Nanobody design against a bacterial RNA-binding S4 domain-containing protein

The site on this bacterial RNA-binding S4 domain-containing protein asks for two kinds of chemistry at once. Its helical part presents lysine, arginine and glutamate, which need polar partners when they give up water. The adjoining loops expose aliphatic side chains and backbone, which call for nonpolar packing and well-placed hydrogen bonds.

Target sequence: MPTPGRAITLNSPTISLAQALKKAGIATTGGQGKHMVREGLIEVNGAVVILPGATLSPGDRFGPKGEEPWVVQA

Starting nanobody (VHH): EVQLVESGGGLVQPGGSLRLSCAASGFSLYSGPQHWVRQAPGKGLEWIGRINSSGVTLYAPSLKSLVTISRDNSKNTLYLQMNSLRAEDTATYYCVRPDTGSHYWGTLHWGQGTTVTVSS

All structures and binding outcomes here are computed rather than measured. Numbering is sequential along each chain, with no antibody scheme, and residues belong to the binder unless marked as the target's.

In the starting model, CDR3 backbone groups hydrogen-bond to target Lys34 and Arg38, while Arg50 and Asn52 engage target Glu39. Trp47 rests on target Val48, and His35, Val96 and Leu108 gather around target Ile50.

1. p.Leu108Tyr on the binder: predicted binding far down versus the running best, here the starting design. Leu108 in CDR3 lies against target Ile50 and Leu51, and with tyrosine no reliable complex emerges. The larger, more polar ring may fit this aliphatic patch poorly in the present CDR3 setting.

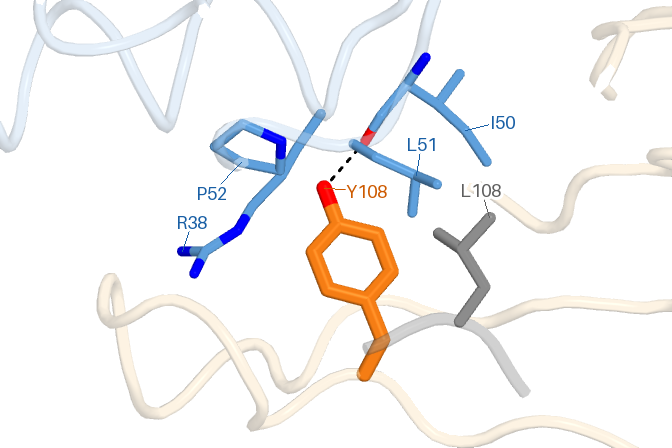
The p.Leu108Tyr substitution beside target Arg38, Ile50, Leu51 and Pro52, with the old side chain gray, the new one orange and target residues blue. Each close-up shows one of several predicted models, with close polar atoms joined by dashes; the text follows the consensus of the predictions, so the two can differ.

2. The p.Pro33Val + p.Trp105Ile + p.Gly106Asn change seems to help predicted binding. In CDR1, position 33 shifts its packing from target Arg38 to Glu39. In CDR3, Trp105 lies on target Ser16 and Gly53, whereas Ile105 meets target Lys34, Pro52 and Gly53 and forms a backbone-to-backbone hydrogen bond with that glycine. Position 106 only grazes the target either way, and the Tyr104 backbone gains a bond to target Arg38. A smaller residue at 105 may let the loop settle closer, although no substitution is tested alone. This mutant becomes the running best.

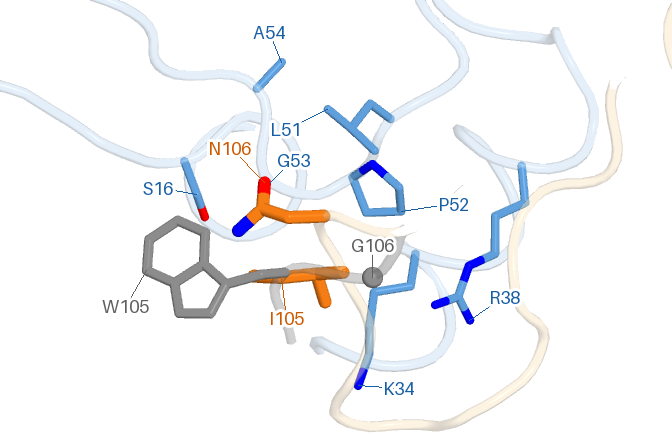
The p.Trp105Ile + p.Gly106Asn substitutions with target Ser16, Lys34, Arg38, Pro52 and Gly53.

3. Modelled binding after p.Ser102Thr + p.Leu108Pro deteriorates sharply. In the running best, the Ser102 backbone bonds to target Lys34 and Leu108 covers target Ile50 and Leu51, but the mutant cannot be placed with confidence. Proline has less reach and restricts the backbone, making it a plausible cause, though threonine may contribute.

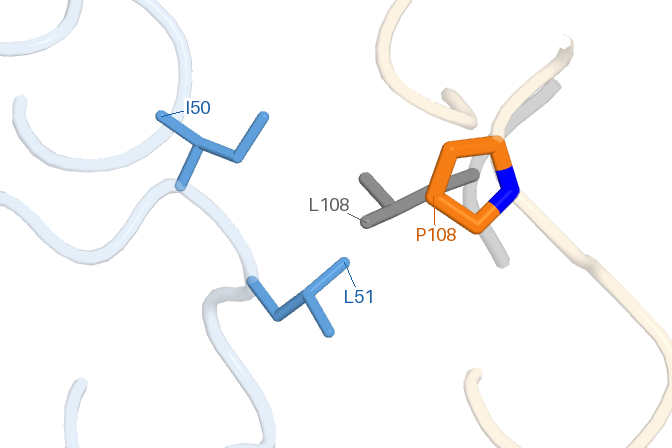
The p.Leu108Pro substitution beside target Ile50 and Leu51.

4. Against the running best, p.Arg50Tyr + p.Val96Gln is predicted to leave a much poorer binder. Arg50 in CDR2 forms a salt bridge with target Glu39 and bonds to its backbone, while Val96 in CDR3 touches target Ile50. The mutant has no dependable binding geometry. Losing the positive charge or placing an amide against a nonpolar side chain could each be responsible.

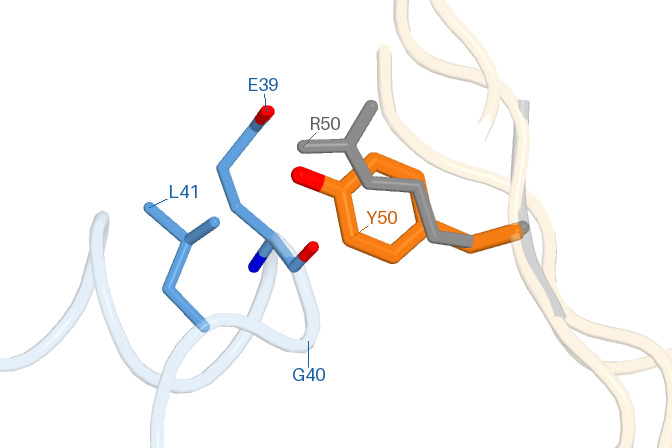
The p.Arg50Tyr substitution, laid onto the earlier design's pose, with target Glu39, Gly40 and Leu41.

5. Next to the running best, the p.Ser28Thr + p.Ser54Glu + p.Thr107Glu mutant is predicted to bind worse. Positions 28 in CDR1 and 54 in CDR2 have no lasting target contact before or after, and position 107 in CDR3 only brushes target Leu51 in both forms. The contacts do not explain the decline.

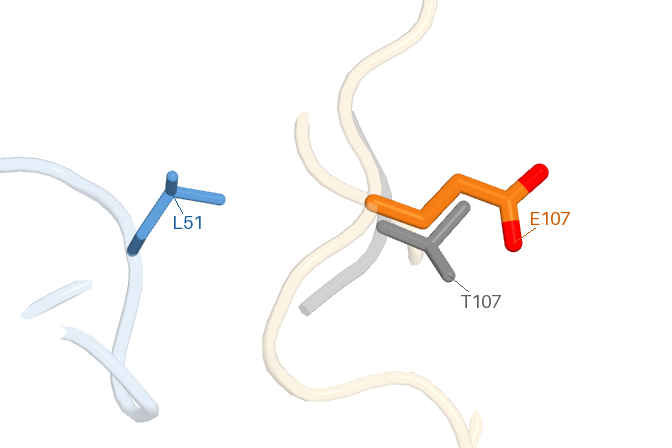
The p.Thr107Glu substitution near target Leu51.

6. Following p.Tyr104Asp, the binder is expected to bind more tightly. This CDR3 residue hydrogen-bonds to target Arg38 through its backbone with either side chain, so no new contact accounts for the gain. A carboxylate may suit the positive charge around target Lys34 and Arg38, although no salt bridge appears. The substitution is carried forward in the new running best.

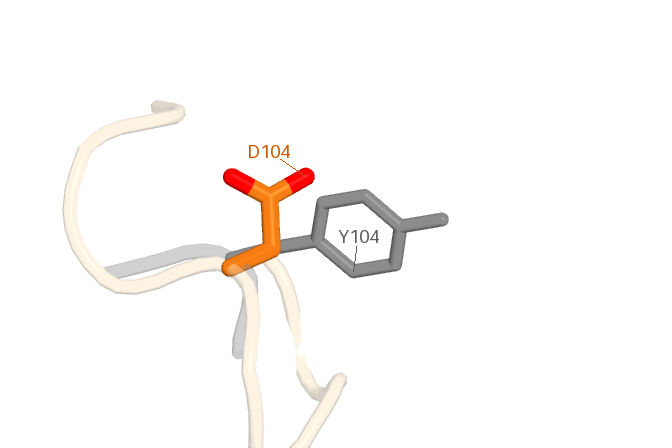
The p.Tyr104Asp substitution, with no target residue close enough to be drawn.

7. p.Leu108Tyr on this updated binder: computed binding far down versus the running best. Tyr108 keeps leucine's packing against target Ile50 and Leu51 and adds a hydrogen bond to the target Ile50 backbone. However, Val96 and Pro98 come off that isoleucine, and Asn52 loses its bond to target Glu39. The ring may gain its hydrogen bond at the expense of the surrounding fit.

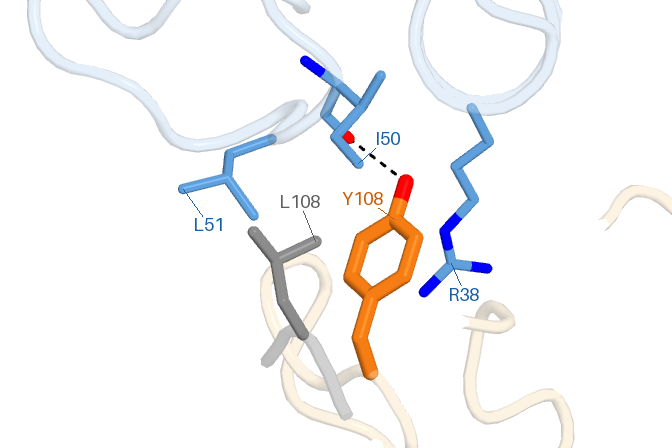
The p.Leu108Tyr substitution with target Arg38, Ile50 and Leu51.

8. The p.Arg50His + p.Leu108Ser change seems to hurt predicted binding severely, and no trustworthy complex results. Histidine is shorter than arginine and mostly neutral, so it probably cannot maintain the salt bridge to target Glu39. Serine offers little of leucine's nonpolar surface to target Ile50 and Leu51. The two effects cannot be separated.

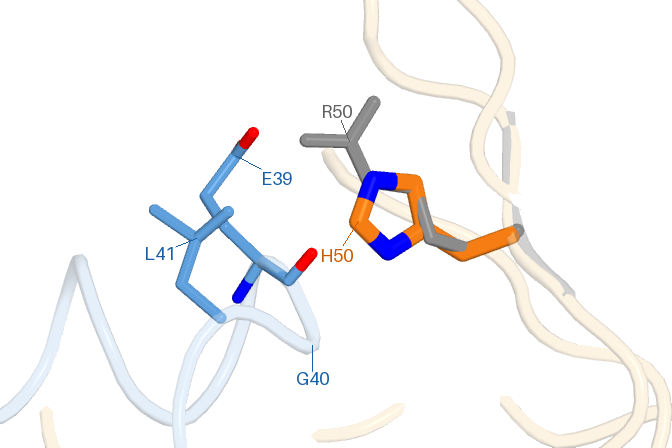
The p.Arg50His substitution, laid onto the earlier design's pose, with target Glu39, Gly40 and Leu41.

9. Computed binding after p.Val96Tyr deteriorates greatly. Valine sits against target Ile50, while the tyrosine mutant finds no convincing placement. As the only substitution, it suggests that this spot at the base of CDR3 lacks room for an aromatic ring.

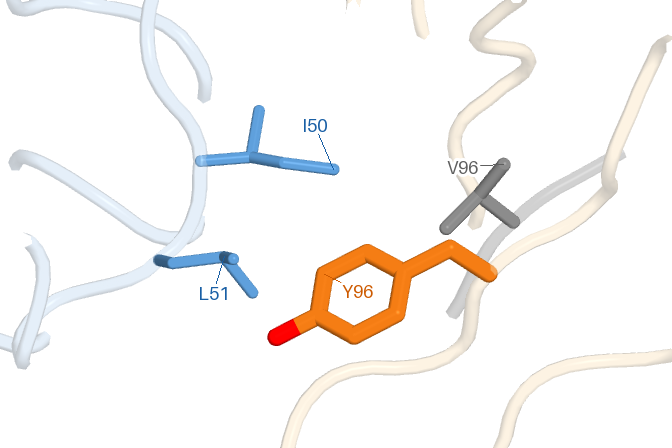
The p.Val96Tyr substitution beside target Ile50 and Leu51.

10. Against the running best, p.Tyr59Phe + p.Ser102Arg + p.Ile105Tyr is predicted to give a far poorer binder. Position 59 in CDR2 still grazes target Lys65, and position 102 keeps its backbone bond to target Lys34. Tyr105 retains isoleucine's contacts and also reaches target Ala18, while Pro98 leaves target Ile50. Extra bulk at 105 or a positive charge near the target lysine could be costly, but the largely preserved contacts give no clear answer.

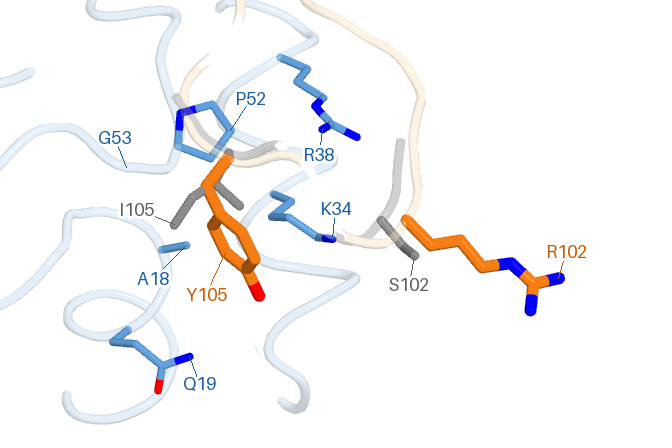
The p.Ser102Arg + p.Ile105Tyr substitutions with target Ala18, Gln19, Lys34, Arg38, Pro52 and Gly53.

11. Next to the running best, the p.Asn106Ser + p.Leu108Val mutant binds far worse in the model. Val108 still meets target Leu51 but no longer reaches target Ile50. Asn106 lightly touches target Leu51 and Gly53, and serine keeps only the former contact. Leucine's extra length probably matters, though the pairing leaves this unproven.

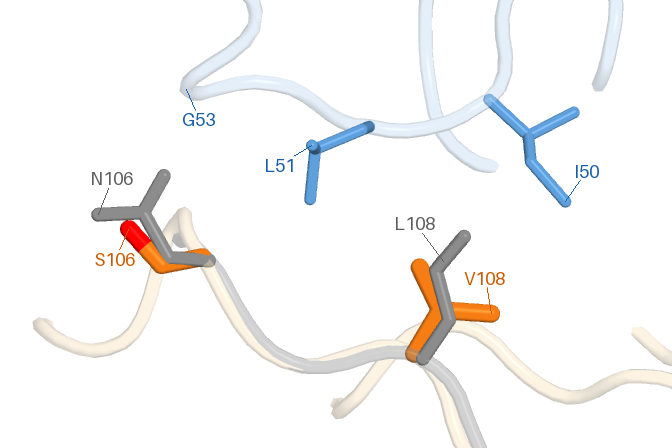
The p.Asn106Ser + p.Leu108Val substitutions with target Ile50, Leu51 and Gly53.

12. Following p.Asn52Lys, the binder is expected to bind much less tightly. This CDR2 position trades a hydrogen bond to target Glu39 for a salt bridge, while Arg50 loses its own bridge to that glutamate. Pro98 also leaves target Ile50 and Gly101 loses its bond to target Arg38, although Asn106 gains contacts with target Leu51 and Gly53. The lysine appears to compete with Arg50 for the same carboxylate.

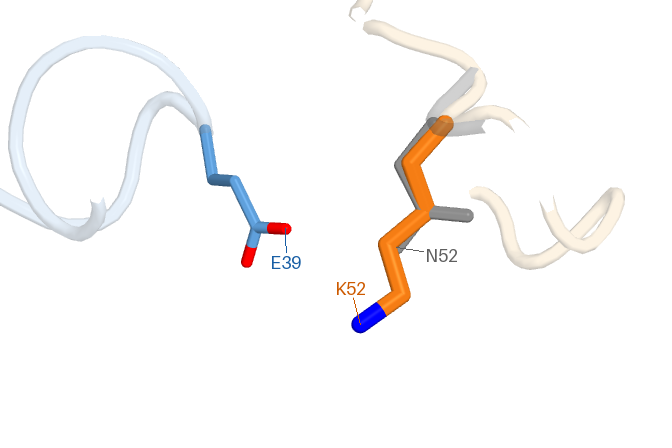
The p.Asn52Lys substitution beside target Glu39.

13. p.Leu29Phe on the binder: modelled binding steeply down versus the running best. Neither side chain at this CDR1 position holds a target contact, yet Pro98 loses its packing against target Ile50. An indirect effect on loop shape is possible, but the contacts hardly explain so large a drop.

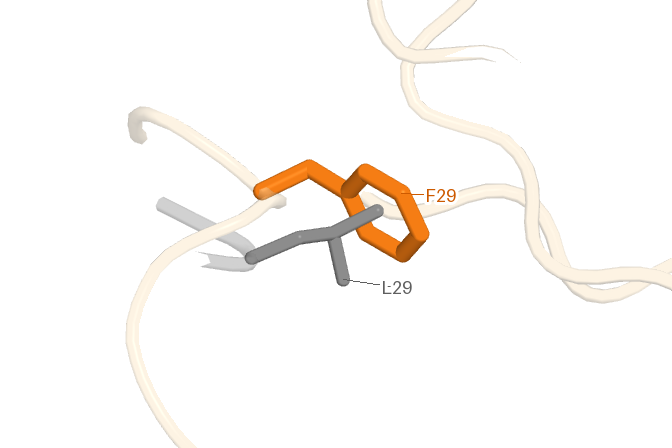
The p.Leu29Phe substitution, with no target residue near enough to be shown.

14. The p.Asn52Ser + p.Gly101Asp + p.Ile105Asp change seems to hurt computed binding. Asp105 forms salt bridges with target Lys34 and Arg38 and keeps the backbone bond to target Gly53, though not the packing there. Ser52 only skims target Glu39, positions 101 and 104 lose their backbone bonds to target Arg38, and Pro98 leaves target Ile50. The new charge pairs apparently do not repay these losses.

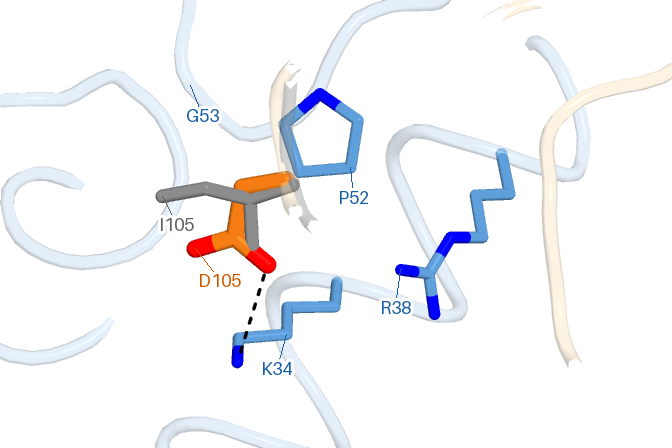
The p.Ile105Asp substitution with target Lys34, Arg38, Pro52 and Gly53.

15. Predicted binding after p.Val33Ile + p.Thr107Asp deteriorates sharply. Val33 touches both target Arg38 and Glu39 in the running best, but Ile33 meets only the glutamate, and Asp107 loses threonine's faint contact with target Leu51. Ile105 and Asn106 gain contacts, while Val96 and Pro98 leave target Ile50 and Asp99 loses its backbone bond to target Arg38. As in mutant 5, an acid at 107 accompanies a decline, but neither case isolates it.

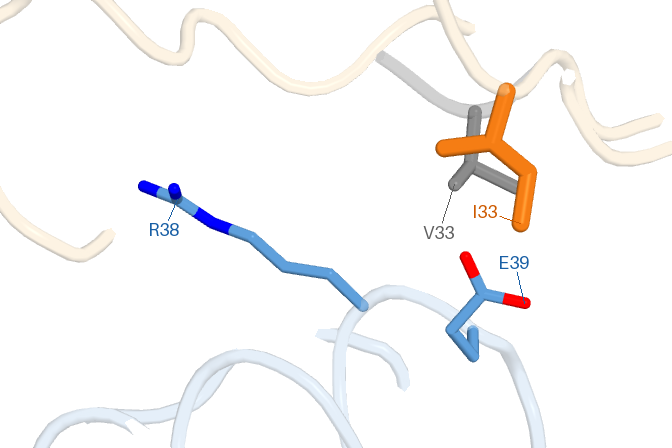
The p.Val33Ile substitution beside target Arg38 and Glu39.

16. Against the running best, p.Gly101Ala is predicted to leave a much poorer binder. The backbone bond from this CDR3 position to target Arg38 disappears. Val33 and Asn52 also disengage from target Glu39 and Pro98 from target Ile50, while the Tyr59 backbone gains a bond to target Lys65. Aspartate at 101 loses the same arginine contact, suggesting that the loop relies on a conformation most accessible to glycine.

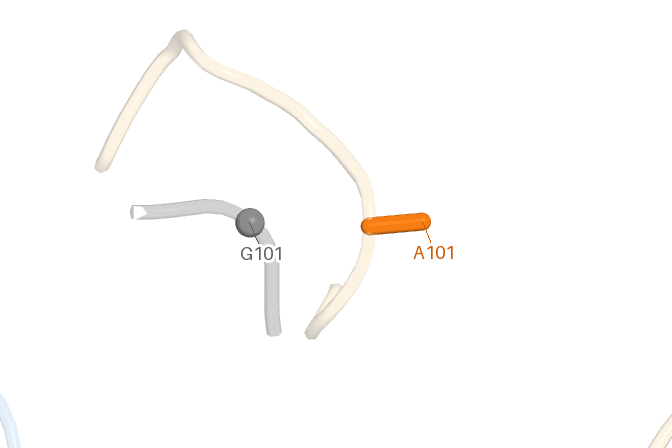
The p.Gly101Ala substitution, with no target residue close enough to be drawn.

17. Next to the running best, the p.Tyr30Ser + p.Thr107Ala mutant is predicted to bind better. Position 30 in CDR1 has no persistent target contact either way, and Ala107 gives up a marginal touch on target Leu51. Elsewhere, the Tyr59 and Ile105 backbones gain bonds to target Lys65 and Arg38 respectively, and Asn106 settles against target Leu51. Asn52 releases target Glu39, and Val96 and Pro98 leave target Ile50, so those contacts appear dispensable. The smaller side chains may act indirectly by letting the loops reseat. Both substitutions pass into the new running best.

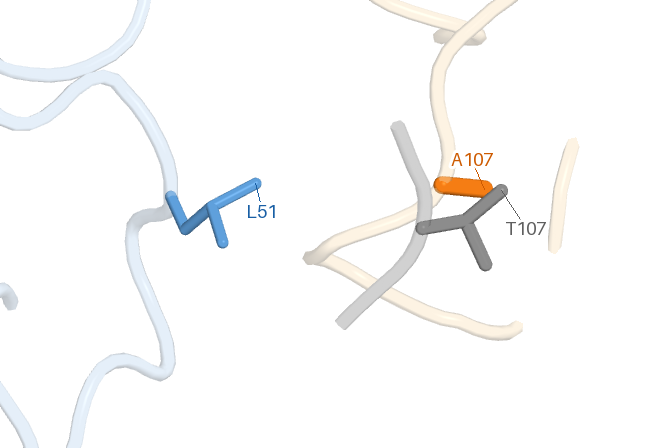
The p.Thr107Ala substitution near target Leu51.

18. Following p.Leu108Tyr, this binder is expected to bind about as tightly as the running best. Tyrosine again keeps the packing against target Ile50 and Leu51 and bonds to the target Ile50 backbone, now with no losses elsewhere. The contacts lost in mutant 7 are already absent, which may explain the tolerance. With no gain, Leu108 stays.

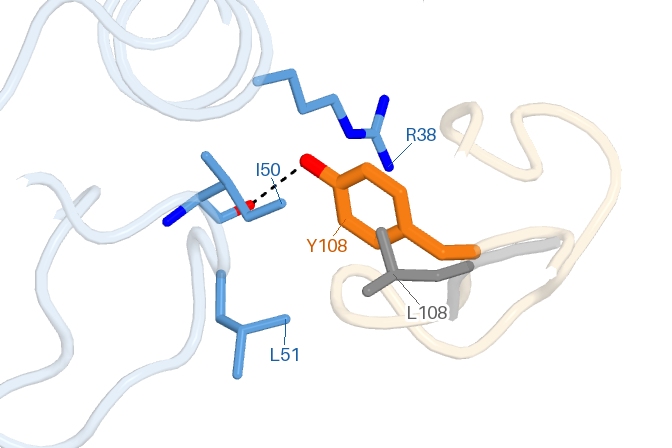
The p.Leu108Tyr substitution with target Arg38, Ile50 and Leu51.

19. p.Ile105Leu + p.Asn106Thr on the binder: predicted binding far down versus the running best. Leu105 still lies on target Lys34 and Pro52 but lacks the backbone bond to target Arg38. Asn106 packs against target Leu51 and Gly53 and bonds to that glycine's backbone, whereas Thr106 merely brushes target Leu51. Val96 regains target Ile50 without rescuing the mutant. Both substitutions look conservative, so exact branching or amide reach probably matters here.

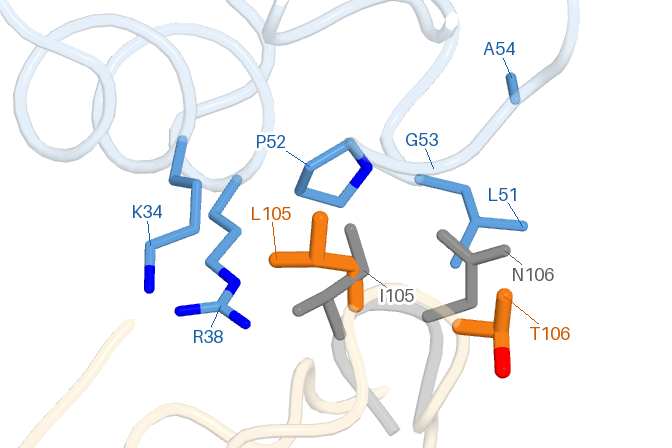
The p.Ile105Leu + p.Asn106Thr substitutions with target Lys34, Arg38, Leu51, Pro52, Gly53 and Ala54.

The best design overall is mutant 17, which carries p.Tyr30Ser + p.Pro33Val + p.Tyr104Asp + p.Trp105Ile + p.Gly106Asn + p.Thr107Ala. It is predicted to bind far better than the starting design, and its interface is modelled with confidence.

Final sequence: EVQLVESGGGLVQPGGSLRLSCAASGFSLSSGVQHWVRQAPGKGLEWIGRINSSGVTLYAPSLKSLVTISRDNSKNTLYLQMNSLRAEDTATYYCVRPDTGSHDINALHWGQGTTVTVSS

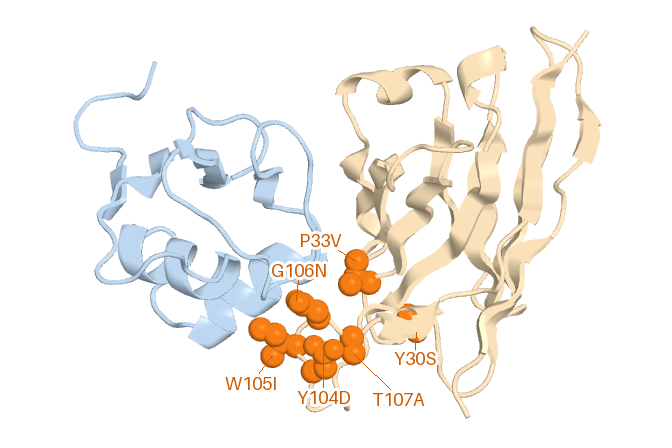
The whole final complex, with the target pale blue, the binder pale orange and the side chains that differ from the start as orange spheres.

On the target's loops, the predictions favor medium-sized aliphatic side chains supported by hydrogen bonds to backbone. Leu108 spans target Ile50 and Leu51, Ile105 lies between target Pro52 and the helical Lys34, and the Asn106 amide reaches the backbone of target Gly53. His35 against target Ile50 and framework Trp47 against target Val48 and Lys65 complete this surface, although neither is varied.

On the charged helical face, the predictions favor arginine at 50, bonding to the backbone of target Glu39, with valine at 33 and neutral asparagine at 52 alongside. Target Arg38 is met by His35, Pro98 and the Ile105 backbone. Glycine at 101 and aspartate at 104 are preferred, as are small residues at 30 and 107 when introduced together.

The predictions disfavor an aromatic ring at 29 or 96, lysine at 52 and a side chain at 101. Mutants that replace Arg50 or Ile105, or shorten Leu108, also fare poorly, though always with other substitutions present. Tyrosine at 108 is at best neutral, depending on the rest of the binder. An added salt bridge or hydrogen bond does not by itself improve predicted binding here, so each needs weighing against the contacts it displaces.